# Fitting an antibody to a HicA family toxin

An arginine sits on a strand of our target, close to a glutamate and a leucine, so an approaching antibody meets both charges and a greasy patch in one short stretch. The target is a type II toxin-antitoxin system HicA family toxin from Methanocorpusculaceae archaeon Ag1, and the binder is an antibody Fv. All structures and binding effects here are computed rather than measured, and they may be mistaken.

Target sequence: MPVSKRKFAAVVQKKGFLEVRNRDHVIFVFTDAAGKPNAKIQTKMSHGTGNDISDRLLVFMAKQMKLGKKAELDKYIDCSISEAQYRTILRKQNFHV

Starting design: VH: EVQLVQSGAEVKKPGESLNISCKASGYTFTRYLIAWVRQLPGKGLEWMGIIDPSNSDTRYSPSFQGQVTISADKSISTAYLQWRSLKASDSAVYYCARSTLSGTNIDLWGRGTLVTVSS VL: QSVLTQPPSVSGAPGQRVTISCAGSSSNNLGGALVYWYQQLPGTAPKLLIYGNIFRASGVPDRFSGSKSGTSASLAITGLQAEDEADYYCQSMDSNDDDGQVFGTGTKVTVL

Predicted structure:
Amino acid sequence: MPVSKRKFAAVVQKKGFLEVRNRDHVIFVFTDAAGKPNAKIQTKMSHGTGNDISDRLLVFMAKQMKLGKKAELDKYIDCSISEAQYRTILRKQNFHV
Amino acid sequence: EVQLVQSGAEVKKPGESLNISCKASGYTFTRYLIAWVRQLPGKGLEWMGIIDPSNSDTRYSPSFQGQVTISADKSISTAYLQWRSLKASDSAVYYCARSTLSGTNIDLWGRGTLVTVSS
Amino acid sequence: QSVLTQPPSVSGAPGQRVTISCAGSSSNNLGGALVYWYQQLPGTAPKLLIYGNIFRASGVPDRFSGSKSGTSASLAITGLQAEDEADYYCQSMDSNDDDGQVFGTGTKVTVL
């Protein structure tokens, strides 16, 4: 199923990502338990046209979000991977979250 | 420069239709969502819904579903809030506002449109 | 349904610190959702004050700060000034709706 930019933004922001914009990009930065942003865990997409995120971009986003593969990002998006489980995945990679 | 300009105050009677507008300028209209927010006299802010102007995809709060219509005309960078049949309880200030893709981070607000519905 | 509860009012003398809480209900726990704060001066439209729990919007003085701990968020105003007298609203995503938003009940700040 295609993933819309709006759906992606809504899901990640329910799970601790902050949406920040600059001139060229929409950036999502993960926050630790205290709400502090961790710049090492972020992903981005262009302001560009189109409602859907391409499969190729989703592959890049999965790596940036430290999920490895698009299949794991799909589970994150459909809520098979919870916020708590995502923090556990990150902590196993030695991120302070 | 970057602004949302709302149509002027309205005085209407119950049963009348109404279309209020929100014109964006100074930014790329289709890169942001437009939210509508109601404020009843002396009360707090109520989220009514959002529209993605690039494709007219809309989402309504359950409290407002079926009560109003949200639309946009991207060729003139304008969003609309419409009633088919106004009620006295619709008397309020209505704000349009620009938000990020999730519908949060509402960083640009119109000045509001006062709607008064009286018999 | 979903409600973000704020105290109806808080007050302080000029120069003092005030805090405004924003708490989810049992049916709308803030959880990992980010919190936004808006200031509404009398007779004007709201304006964004804090985004993403802790970040000040452009032009907002650093005496305004946001924080979040668990399921509760807070706005602090230090060095309270007469111009800070306004209504303040928190906002977050509705936990019961994918795209839904909910504003807090609002807090009137009075400068004594």

Binder residues are marked VH or VL, and all others, including that arginine, R21, belong to the target. Numbering is sequential along each chain. Each trial alters the current lead, the best design so far.

## 1. VL D98E

Is VL D98E an improvement over the starting design? No, its predicted binding is on par.

This CDR-L3 aspartate forms a salt bridge with target K7, while its backbone hydrogen-bonds to K14. The longer glutamate keeps the charge but only brushes K14, which suggests that the lost contacts contribute little.

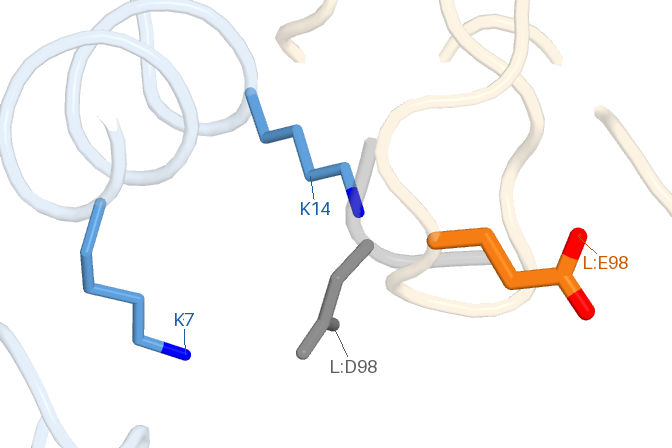
VL D98E, with the old side chain in gray, the new one in orange, and target K7 and K14 in blue. These views use one predicted model apiece and draw its polar contacts as dashes; the text follows the consensus of the predictions, so the two can differ.

## 2. VH D57Y + VL Y51R

Suppose VH D57Y + VL Y51R is introduced. Is binding predicted to drop? No, it is predicted to stay level.

VH D57 in CDR-H2 forms a salt bridge with target R6, which tyrosine cannot reproduce. Framework residue VL Y51 just grazes L18. Neither replacement can be placed reliably, so the contacts leave this tie unexplained.

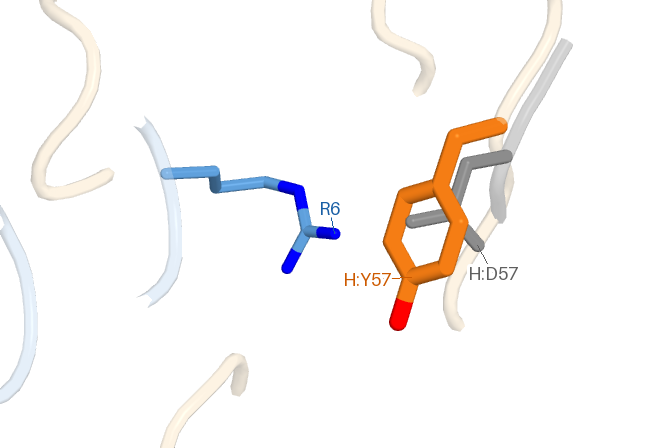
VH D57Y beside target R6.

## 3. VL D98S

Should we expect VL D98S to boost binding? No, expect about the same strength.

The small, neutral serine gives up the salt bridge to target K7 and the backbone bond to K14, and only skims K7, A10 and K14. VH R59 also ends up near the like-charged R6. Apparently this position can do without a negative charge.

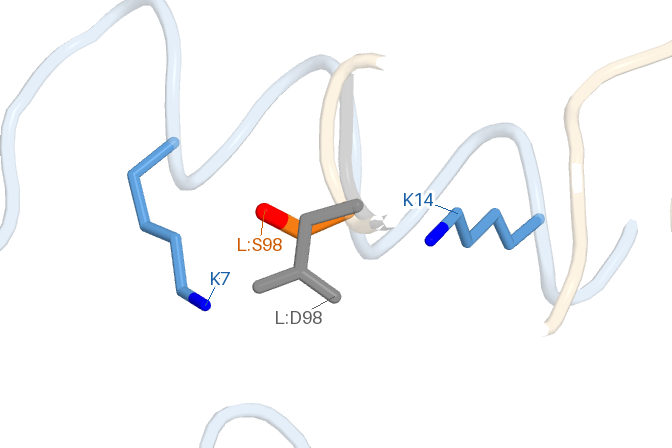
VL D98S with target K7 and K14.

## 4. VH R31Y + VL M93L

Would VH R31Y + VL M93L bind any differently from the current lead? Yes, it is predicted to bind more weakly.

VH R31 in CDR-H1 rests against target H47 and bonds to R21 through its backbone. VL M93 in CDR-L3 lies across helix residues A10, Q13 and K14. A branched leucine may follow that surface less well than flexible methionine, but both new side chains have uncertain placements, and neither can be blamed alone.

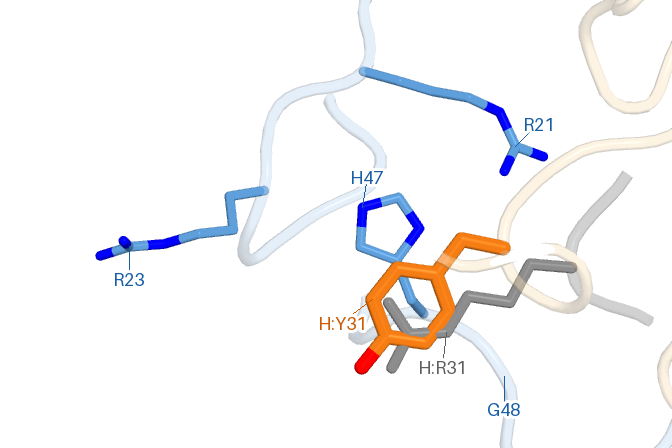
VH R31Y with target R21, R23, H47 and G48.

## 5. VH L101K + VL D98K

Is VH L101K + VL D98K an improvement over the current lead? No, it is a step backward in predicted binding.

VH L101 in CDR-H3 lightly touches a patch including target K5, R6 and R21, while VL D98 pairs with K7. Adding lysines near these positive charges could cause repulsion, although neither is modelled with confidence and their effects cannot be separated.

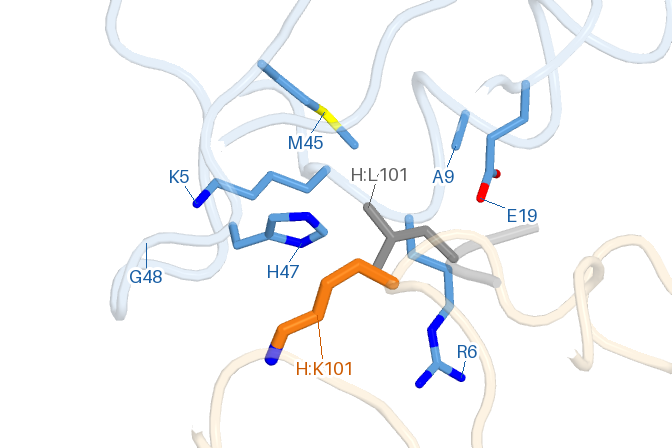
VH L101K with target K5, R6, A9, E19, M45, H47 and G48.

## 6. VL L34N

Assume VL L34N is introduced. Is binding predicted to drop? No, it is predicted to rise, and this becomes the current lead.

The CDR-L1 leucine leans on target L18. Asparagine keeps that contact and adds a hydrogen bond to the backbone of F17, suggesting that a polar amide suits this strand better than a hydrocarbon. Elsewhere, VL N53 gains a bond to the G35 backbone, while VH R59 approaches the like-charged R6.

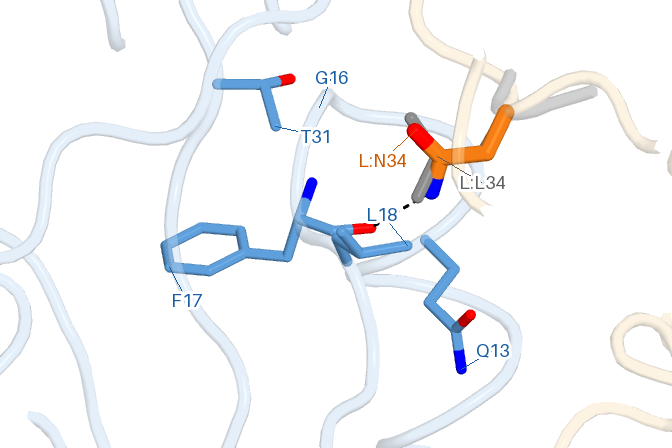
VL L34N with target Q13, G16, F17, L18 and T31.

## 7. VH Y32F

Should we expect VH Y32F to strengthen binding? No, expect essentially the same binding.

In CDR-H1, either ring lies against target R21. Phenylalanine lacks only the tyrosine's hydroxyl, so that group seems dispensable.

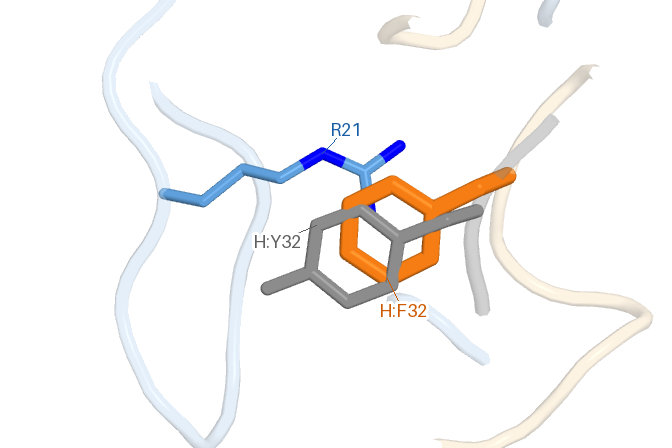
VH Y32F beside target R21.

## 8. VH Y32K

Would VH Y32K make the antibody bind any differently? No, the prediction hardly moves.

Lysine loses the ring's contact with target R21 and finds no lasting partner. Neighboring VH R31 also loses the hydrogen bonds it makes in the current lead, to R21 and the R23 backbone. The contacts do not explain why these losses are tolerated.

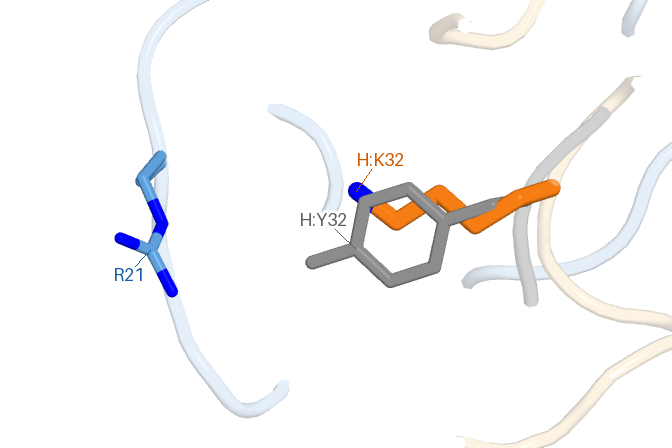
VH Y32K with target R21.

## 9. VH R31K

Does VH R31K improve on the current lead? No, its computed binding is comparable.

Arginine touches target H47 and has hydrogen bonds to R21 and the R23 backbone. Lysine retains the charge but merely grazes R21. The arginine's contacts may therefore bring little net benefit.

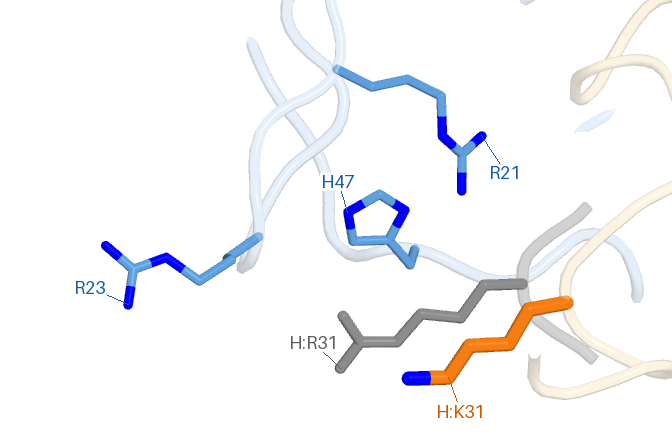
VH R31K with target R21, R23 and H47.

## 10. VH T100Y

With VH T100Y in place, is binding predicted to fall? No, it is predicted to rise, and the change joins the current lead.

The CDR-H3 threonine touches target E19 and hydrogen-bonds to it. Tyrosine gives up that bond and spreads across both E19 and R21, while VH R31 loses its bond to the R23 backbone. Long charged side chains offer carbon surfaces for a ring to rest on, and the broader packing plausibly outweighs the losses.

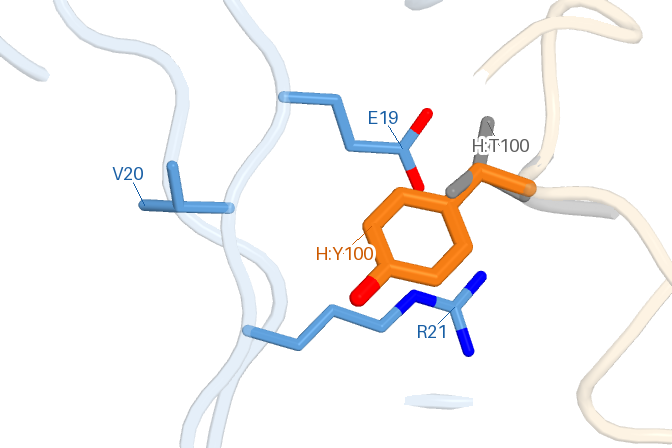
VH T100Y with target E19, V20 and R21.

## 11. VH R31D + VL D94L

Should we expect VH R31D + VL D94L to boost binding? Yes, a boost is predicted, and both changes carry forward.

VH D31 keeps the backbone bond to target R21 and trades contact with H47 for a hydrogen bond to the G48 backbone. Its negative charge may also suit this basic neighborhood. VL position 94, in CDR-L3, only brushes K14 before and after.

Nearby, VH T30 gains a backbone-to-backbone bond with T49, and the VL S95 backbone bonds to K14, while VL M93 loses its packing against A10. Neither change is tested alone, so the credit belongs to the pair.

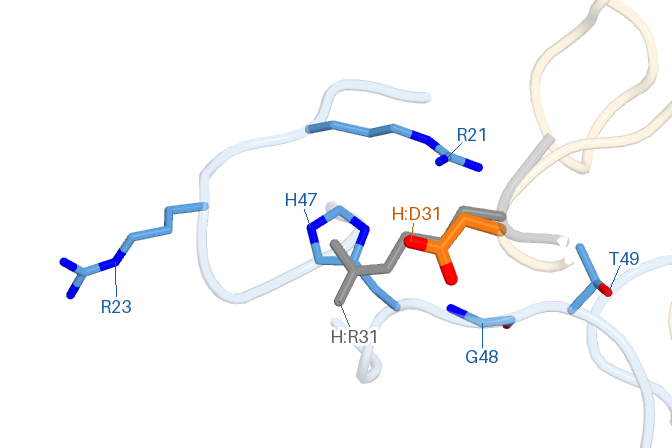
VH R31D with target R21, R23, H47, G48 and T49.

## 12. VL D98Y

Would VL D98Y bind any differently from the current lead? Yes, it is expected to bind more weakly.

By now the aspartate only grazes target K14, as does the tyrosine. VL A33 loses its packing against K14, though VH L33 gains contact with T49. Since glutamate and serine are tolerated in the starting design, the bulky ring may be disturbing the neighboring loops.

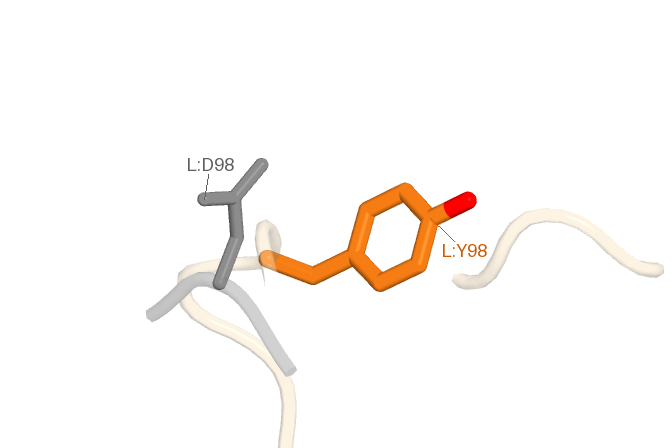
VL D98Y, with no target residue near enough to be drawn.

## 13. VL G31F

Is VL G31F an improvement over the current lead? No, predicted binding declines.

This CDR-L1 glycine has no stable target contact, and phenylalanine scarcely reaches E83. VH D31, L33 and L101 gain packing, but VH S102 loses its hydrogen bonds to target E19 and its contact with Q13. The added bulk may shift how the whole antibody sits.

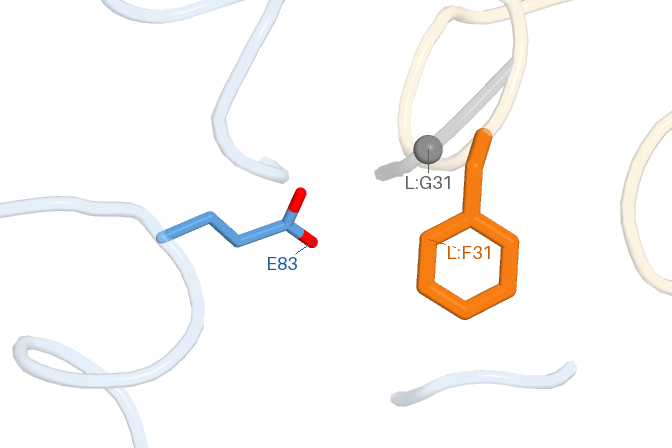
VL G31F with target E83.

## 14. VH D57W

Suppose VH D57W is introduced. Is binding predicted to drop? No, it is predicted to hold steady.

Tryptophan replaces the salt bridge to target R6 with packing against the same arginine. VL D99 gains a salt bridge to K7 and VH L33 meets T49, while VL M93 loses packing against Q13. These exchanges appear to balance, and the current lead keeps its aspartate.

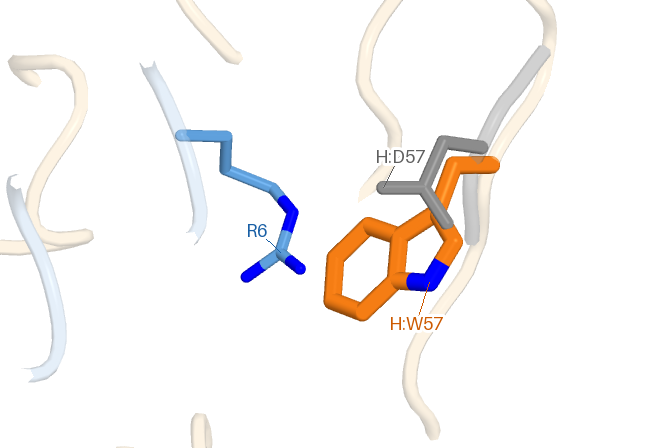
VH D57W beside target R6.

## 15. VH S54G

Should we expect VH S54G to boost binding? Yes, stronger binding is predicted, and this becomes the current lead.

The CDR-H2 serine hydrogen-bonds to target T49 and the G50 backbone. Glycine instead bonds to T49 through its own backbone. VH N55 settles against G50, VH L101 meets V26, and VL M93 trades Q13 for A10. Removing the side chain may let the two loops fit more closely.

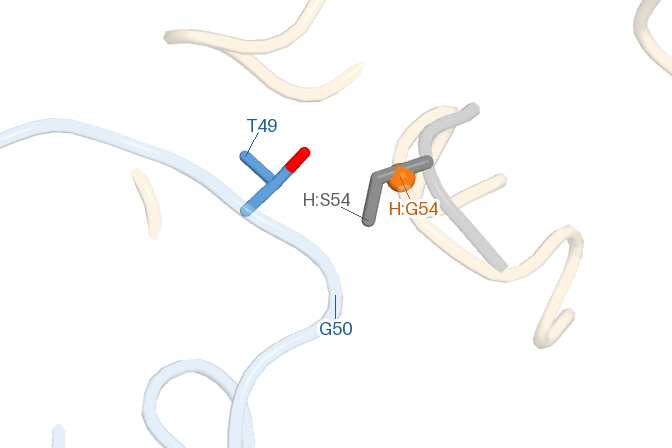
VH S54G with target T49 and G50.

## What this target wants

The best design combines VH R31D + S54G + T100Y with VL L34N + D94L. Its predicted binding is far better than the starting design's, and its interface is modelled with confidence.

Final design: VH: EVQLVQSGAEVKKPGESLNISCKASGYTFTDYLIAWVRQLPGKGLEWMGIIDPGNSDTRYSPSFQGQVTISADKSISTAYLQWRSLKASDSAVYYCARSYLSGTNIDLWGRGTLVTVSS VL: QSVLTQPPSVSGAPGQRVTISCAGSSSNNLGGANVYWYQQLPGTAPKLLIYGNIFRASGVPDRFSGSKSGTSASLAITGLQAEDEADYYCQSMLSNDDDGQVFGTGTKVTVL

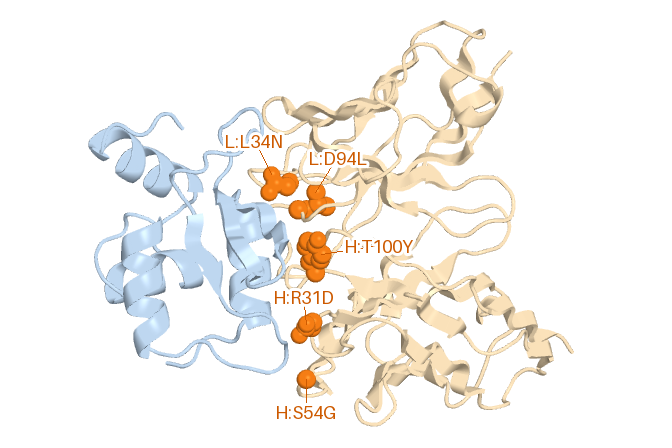
The final complex, with the target in pale blue, the binder in pale orange, and side chains that differ from the start as orange spheres.

Along the target's strands, the predictions favor an aromatic ring at VH 100 over E19 and R21, and a small amide at VL 34 bonding to the F17 backbone. VH L101 and S102 add hydrogen bonds to E19, while VL F55 covers L18 and P37.

At the target's G48 to G50 loop, they favor close backbone contact, with glycine at VH 54 supported by VH T30 and D52. Aspartate at VH 31 is favored together with leucine at VL 94. On the helix, the modelled interface pairs acidic VH D57 and VL D99 with R6, although tryptophan also serves at VH 57. VL M93 and nearby VL backbone groups hold K14.

The predictions argue against bulky rings at VL 31 or VL 98, the pair of lysines at VH 101 and VL 98, and VH R31Y + VL M93L. Overall, they favor a binder that fits snugly against the target's long side chains and offers hydrogen bonds to its exposed backbone.